# Mutating a minibinder against a response regulator

The target is a response regulator transcription factor from Pseudomonadota, possibly a single domain of it.

Target sequence: MIRVLLAEDQAMVRGALSALLKLESDIEVLGSASEGESAWRELQRLKPDVLVTDIEMPGLTGLELAQRIQRHELPIKVIIVTTFARPGFLRRALDAGVSGYLLKDAPAENLAEALRTVHRGGRAIDPQLALEAWSDADPLNDRERHVLRLA

Starting minibinder: SAAKRELRRLIDEELARLYAHNRLVHRYENGEKVDGRLATPEDLRRAMQAALDAQAKVIAGQERV

Backbone model:
Amino acid sequence: MIRVLLAEDQAMVRGALSALLKLESDIEVLGSASEGESAWRELQRLKPDVLVTDIEMPGLTGLELAQRIQRHELPIKVIIVTTFARPGFLRRALDAGVSGYLLKDAPAENLAEALRTVHRGGRAIDPQLALEAWSDADPLNDRERHVLRLA
Amino acid sequence: SAAKRELRRLIDEELARLYAHNRLVHRYENGEKVDGRLATPEDLRRAMQAALDAQAKVIAGQERV
């Protein structure tokens, strides 16, 4: 059973993602949060296996949440789901220890599969986002490229 | 089950409409053109209505699962 916390500021998106994940027999949605600070509190209370978060939220961003999880050494994997590819954001997510980085536009089955991959200790990086990071103004170093090829 | 597969499809459609609306809002707020013209408030309303219509189908589908 993969225990998940959702962090998403738009109520309709949050509800639809929750309903979607609840269709999977191996996934349990423990709760959801609409703001970064409440997500941080719920992480500590509920102790999920995986946080699924948008980047842009009131208060703490999804990247700042990932950084806090890393600094506090919490055993919580992070999947970021984003609307837009942005230069440098994949690099920052990887530096923050994020295990998944997906486009919101991707088929809904991709999120459930990313949760399974990340729960098993793998990484789930959307190939389109990885290719764009290769070509941006702050390209990935050799180690980062090696990790993406193995994922 | 067939009902569960249909519900998944309906939720995918709802999310797709929500994300399309969000992209249109972003372009509207930044003055970016879509198909050579600026989006209007009416365009935003139509996109939101499409998302609401899709949500209604999800709710109905949930009652069958």
């Amino acid at each position: 059973m993969i225990r998940v916390l959702l962090a998403e500021d738009q109520a309709m998106v949050r509800g639809a993602l929750s309903a979607l994940l609840k269709l999977e027999s191996d996934i349990e949605v423990l709760g959801s949060a609409s703001e970064g600070e409440s997500a941080w509190r719920e992480l500590q209370r509920l102790k999920p296996d995986v946080l699924v978060t948008d980047i842009e939220m009131p208060g703490l961003t999804g990247l700042e949440l990932a950084q806090r999880i890393q600094r506090h050494e919490l055993p919580i994997k992070v999947i970021i789901v984003t609307t837009f590819a942005r230069p440098g954001f994949l690099r920052r997510a990887l530096d923050a220890g994020v295990s998944g980085y997906l486009l919101k536009d991707a088929p809904a089955e991709n999120l459930a599969e990313a949760l399974r991959t990340v729960h098993r200790g793998g990484r789930a990086i959307d190939p389109q986002l990885a290719l764009e990071a290769w070509s941006d103004a702050d390209p990935l170093n050799d180690r980062e490229r090696h990790v993406l090829r193995l994922a | 089950s067939a009902a569960k597969r249909e519900l998944r499809r309906l939720i995918d459609e709802e999310l797709a409409r929500l994300y399309a609306h969000n992209r249109l809002v972003h372009r509207y707020e930044n003055g970016e053109k879509v198909d050579g013209r600026l989006a209007t408030p009416e365009d935003l309303r139509r996109a939101m209505q499409a998302a609401l219509d899709a949500q209604a189908k999800v709710i109905a589908g949930q009652e069958r699962v």

All structures and binding outcomes here are computed, and none has been tested by experiment.

1. What does I59K do in the binder's helix 2, where Ile59 has no lasting contact with the target? Computed binding is essentially unchanged. Lys59 makes no regular contact either, which probably explains why the charge is tolerated. The starting design remains the incumbent, the running best on which each variant is built.

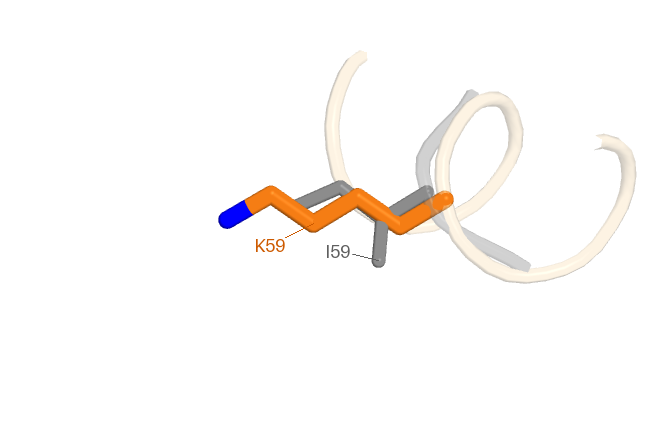
I59K, with no target residue near enough to draw; close-ups show the old side chain in gray, the new in orange and target residues in blue. Dashes in these pictures mark polar contacts in a single prediction; the discussion ignores those that don't recur across predictions.

2. In helix 1, Glu14 grazes the target's Met12 and Ala16, so how does E14I fare? It is predicted to impair binding severely, and the variant cannot be placed reliably on the target. Isoleucine branches next to the backbone, which may suit this helical position poorly.

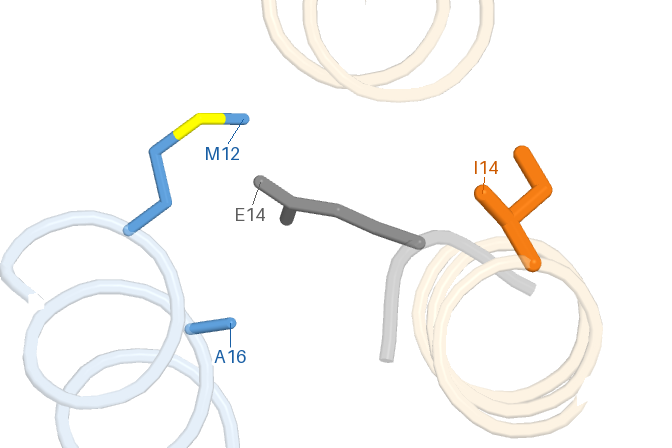
E14I, overlaid on the incumbent's pose, with target Met12 and Ala16.

3. What follows from I11M/L18I/H26F in helix 1, where Ile11 lies against the target's Ala16, Ala19 and Leu20, Leu18 against Met12 and Val13, and His26 against Phe84? Computed binding goes down sharply, leaving no dependable model of the complex. The hydrophobic fit may depend on side-chain shape, but no single mutation can be blamed.

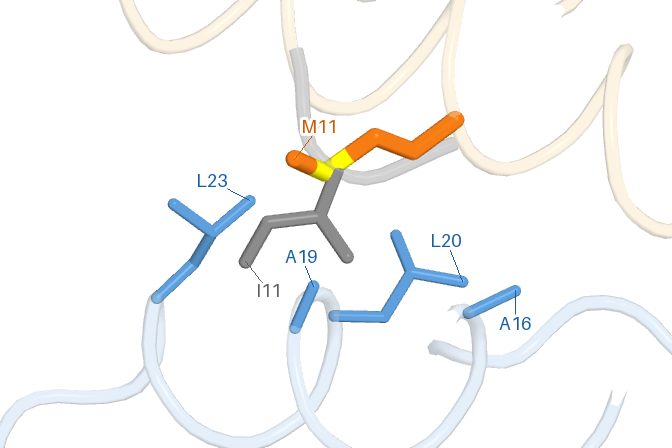
I11M with target Ala16, Ala19, Leu20 and Leu23.

4. How does E14L/D35G/M48K compare, given that Glu14 skims the target's Met12 and Ala16, Asp35 sits in a loop without regular target contact, and Met48 in helix 2 only brushes Met12? The variant is a better predicted binder and becomes the incumbent. Leu14 rests on Ala16, while Gly35 and Lys48 stay clear of the target. Helix-friendly leucine could supply useful hydrophobic contact, though the gain belongs to the three mutations together.

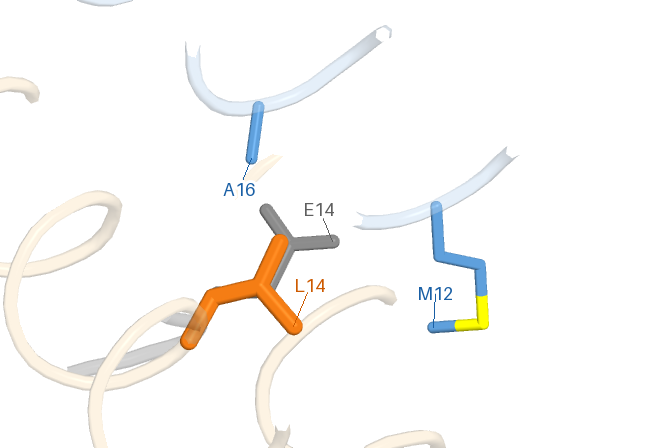
E14L with target Met12 and Ala16.

5. Leu15 in helix 1 nestles against the target's Val13, Ala16 and Leu17: what is the effect of L15Y? The variant underperforms in silico by a wide margin. Tyr15 keeps Leu17 and reaches Lys104 but gives up Val13 and Ala16. The binder's Tyr19 trades Val13 for Thr83, Ile11 loses Ala16, and Arg23 loses its salt bridge to the target's Asp105. The ring seems too bulky for this spot and probably shifts the helix.

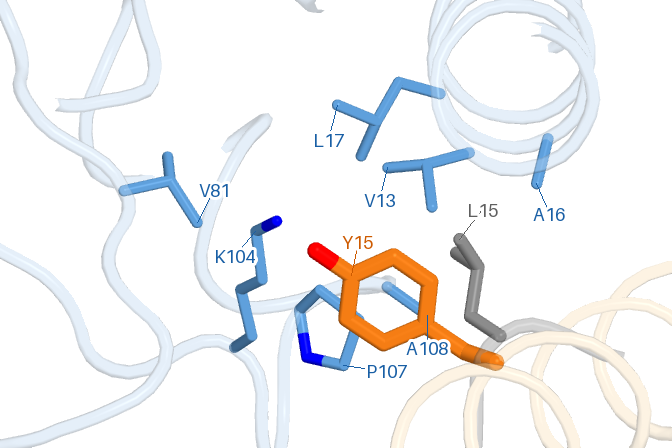
L15Y with target Val13, Ala16, Leu17, Val81, Lys104, Pro107 and Ala108.

6. What about A60E in helix 2, where Ala60 does not engage the target? Predicted binding holds level, and the incumbent stays. Glu60 also lies outside the interface, where its charge presumably matters little.

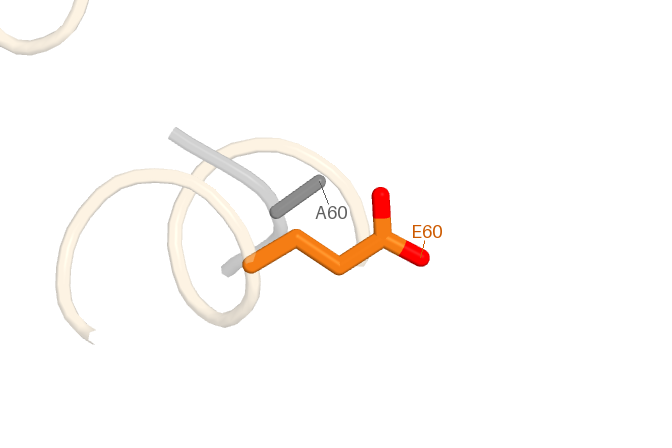
A60E, with no target residue near enough to draw.

7. What happens with L7Y/R23K/L52I, when Leu7 leans on the target's Leu23, Arg23 forms a salt bridge with Asp105, and Leu52 in helix 2 touches Met12? The variant performs about as well in silico and is not kept. Tyr7 still meets Leu23, Lys23 retains the bridge and adds Thr83, and Ile52 lets go of Met12. These positions may be forgiving, or small gains and losses may cancel.

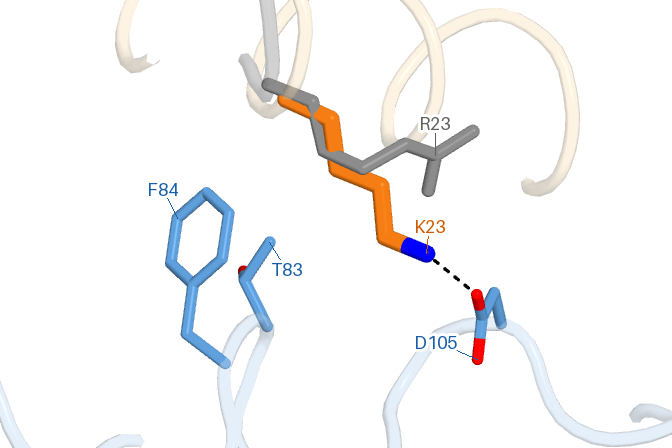
R23K with target Thr83, Phe84 and Asp105.

8. How does L7M alone affect helix 1, where Leu7 contacts the target's Leu23? It is predicted to destabilize the complex. Met7 touches the same residue, so the contacts do not explain the loss. Methionine's flexible chain may sit less firmly than leucine or a tyrosine ring.

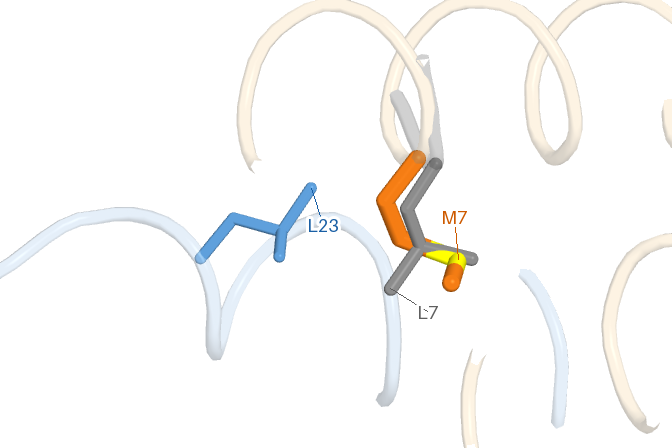
L7M with target Leu23.

9. What comes of L15P/R23M/Q62E, with Leu15 lying on the target's Val13, Ala16 and Leu17, Arg23 paired with Asp105, and Gln62 in helix 2 just reaching Ala19? This is a much poorer predicted binder, with no trustworthy placement on the target. Proline tends to break helices and methionine cannot form a salt bridge. Either could contribute, but the three mutations are not separated.

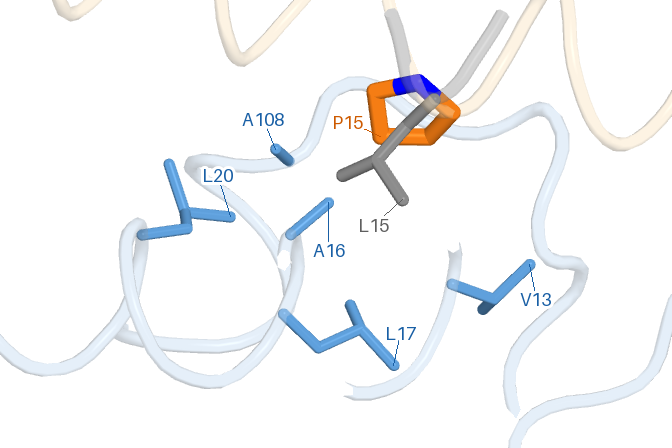
L15P, overlaid on the incumbent's pose, with target Val13, Ala16, Leu17, Leu20 and Ala108.

10. Gln55 in helix 2 rests against the target's Met12, so what does Q55E change? Computed binding hardly moves, and the mutation is not carried forward. Glu55 keeps the contact, suggesting that it depends on the carbon chain the two residues share.

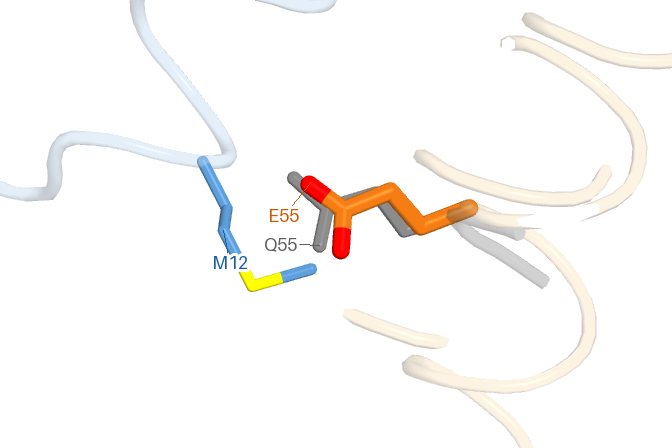
Q55E with target Met12.

11. How does R8L/L18W/Q55E fare, where Arg8 touches the target's Leu23 and forms a salt bridge with Glu24, Leu18 covers Met12 and Val13, and Gln55 meets Met12? It is predicted to impair binding greatly. Leu8 keeps Leu23 but loses the bridge, and Glu55 stays on Met12. Trp18 holds Met12 and exchanges Val13 for Gln10, with which it makes a hydrogen bond. The binder's Leu14 gains Met12 and Gln62 gains Ala19, but Ile11 loses Ala16 and Leu15 loses Leu17. Since Q55E alone is neutral, the likely causes are the missing charge pair, the bulky tryptophan, or both.

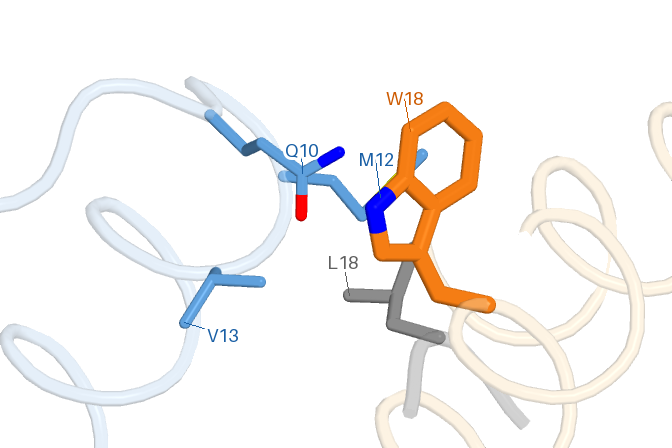
L18W with target Gln10, Met12 and Val13.

12. What does L14F do where Leu14 sits on the target's Ala16? Computed binding goes down. Phe14 touches both Met12 and Ala16, but the binder's Lys4 loses its packing and hydrogen bond with the target's Leu23, and Gln55 loses Met12. The ring may tilt the binder, costing more than it adds.

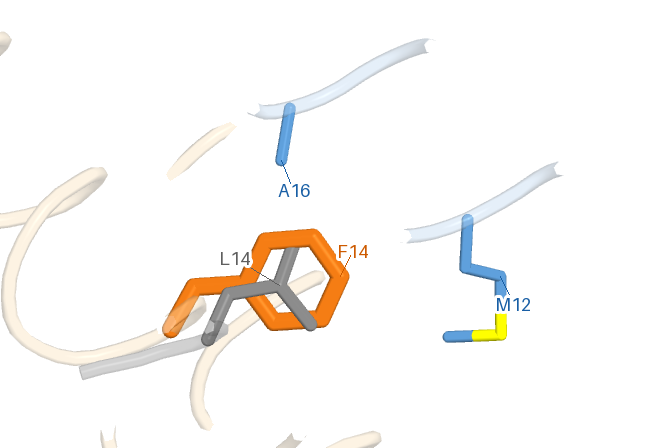
L14F with target Met12 and Ala16.

13. What is the effect of R23K by itself, given the salt bridge from Arg23 to the target's Asp105? Predicted binding is about the same, so arginine stays. Lys23 preserves the bridge and also touches Thr83 and Phe84. Either positive side chain appears to serve.

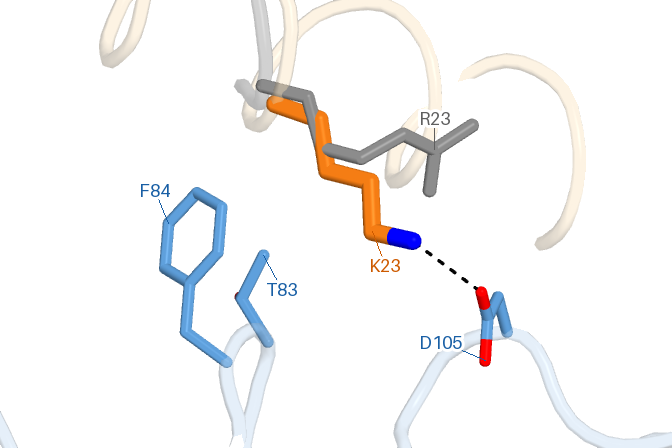
R23K with target Thr83, Phe84 and Asp105.

14. In the incumbent's helix 1, Asp12 makes only glancing contact with the target's Leu20 and Ala108: what does D12L bring? It is predicted to stabilize the complex, and the variant becomes the incumbent. Leu12 settles against Leu20, Ala108 and Glu109. It probably covers nonpolar surface that aspartate fits poorly, and may also relieve repulsion from Glu109.

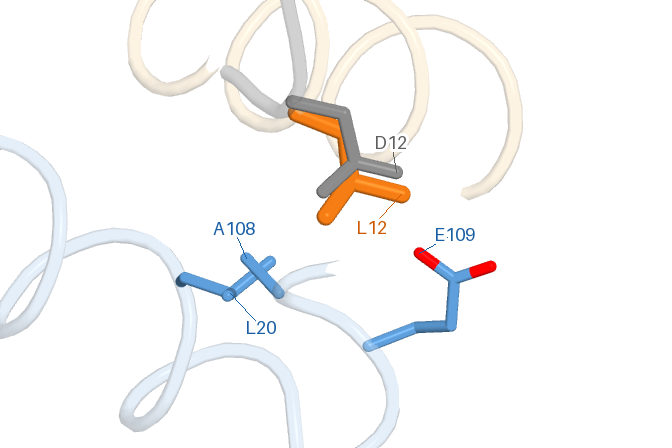
D12L with target Leu20, Ala108 and Glu109.

15. How does L14E/G35D/E63A compare, with Leu14 on the target's Ala16 and neither Gly35 in the loop nor Glu63 in helix 2 engaging the target? Computed binding stays level, and the incumbent stands. Glu14 only grazes Met12 and Ala16, Asp35 and Ala63 make no lasting contact, and the binder's Arg23 picks up contact with Asp105. Two of variant 4's mutations are thus undone at no evident cost, so Leu14 seems dispensable, at least alongside Leu12 and Ala63.

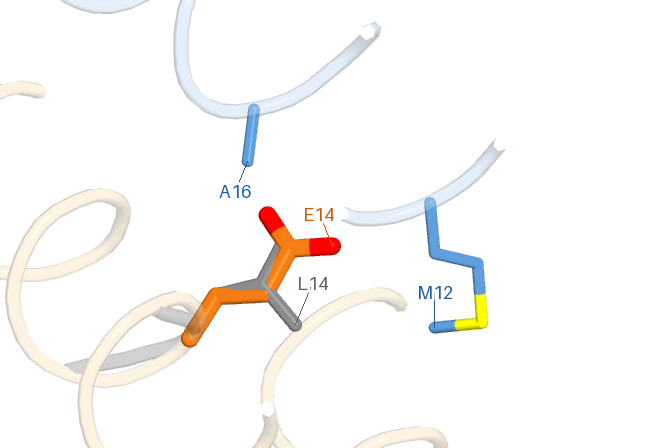
L14E with target Met12 and Ala16.

16. What does H26W do in helix 1, where His26 now only brushes the target's Phe84? It makes no appreciable difference in silico and is not kept. Trp26 finds no regular partner, although the binder's Arg23 gains contact with Asp105. This position probably lies too near the edge for a larger ring to help.

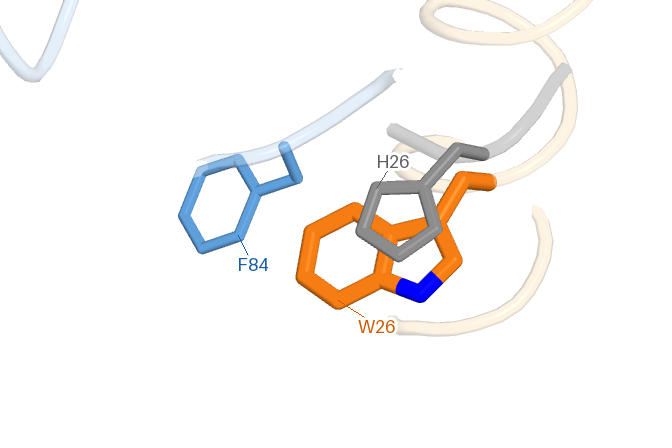
H26W with target Phe84.

The best design overall is variant 14, which carries D12L/E14L/D35G/M48K and is a far better predicted binder than the start, with a confidently modelled interface.

Final sequence: SAAKRELRRLILELLARLYAHNRLVHRYENGEKVGGRLATPEDLRRAKQAALDAQAKVIAGQERV

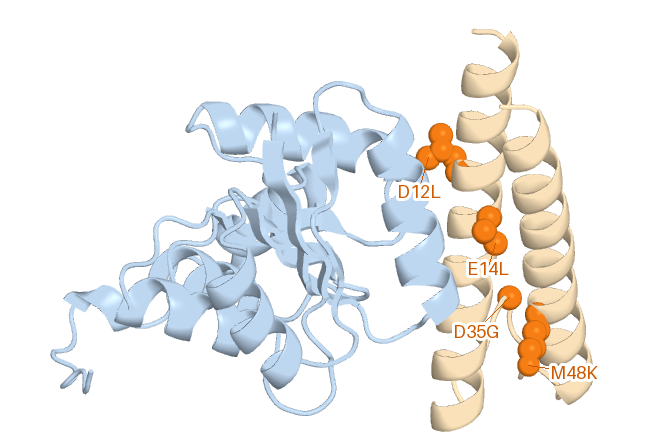
The final complex, with the target pale blue, the binder pale orange and side chains that differ from the start as orange spheres.

The predictions favor a binder that lays an aliphatic face of helix 1 along the target's Met12 to Leu23. The binder's Ile11 covers Ala16, Ala19 and Leu20, Leu15 covers Val13, Ala16 and Leu17, and Leu18 covers Met12 and Val13. Leucine at binder position 12 extends this face to Ala108 and Glu109 and is the only mutation that improves predicted binding when tried alone. Position 14 accepts leucine or glutamate, and position 7, against the target's Leu23, takes leucine and apparently tyrosine.

Around this core, the binder's Lys4 hydrogen-bonds to the backbone of the target's Leu23, Arg8 pairs with Glu24, Tyr19 lies against Val13 and Lys104, and Asn22 hydrogen-bonds to Gln10. Helix 2 adds Leu52 and Gln55 against Met12. Binder position 23 accepts arginine or lysine, though its bridge to Asp105 is not a consistent feature of the final model.

The predictions argue against isoleucine or phenylalanine at binder position 14, tyrosine at 15 and methionine at 7. Proline at 15, tryptophan at 18, loss of the charge at 8, and methionine at 11 with isoleucine at 18 are also suspect, though each appears only alongside other mutations.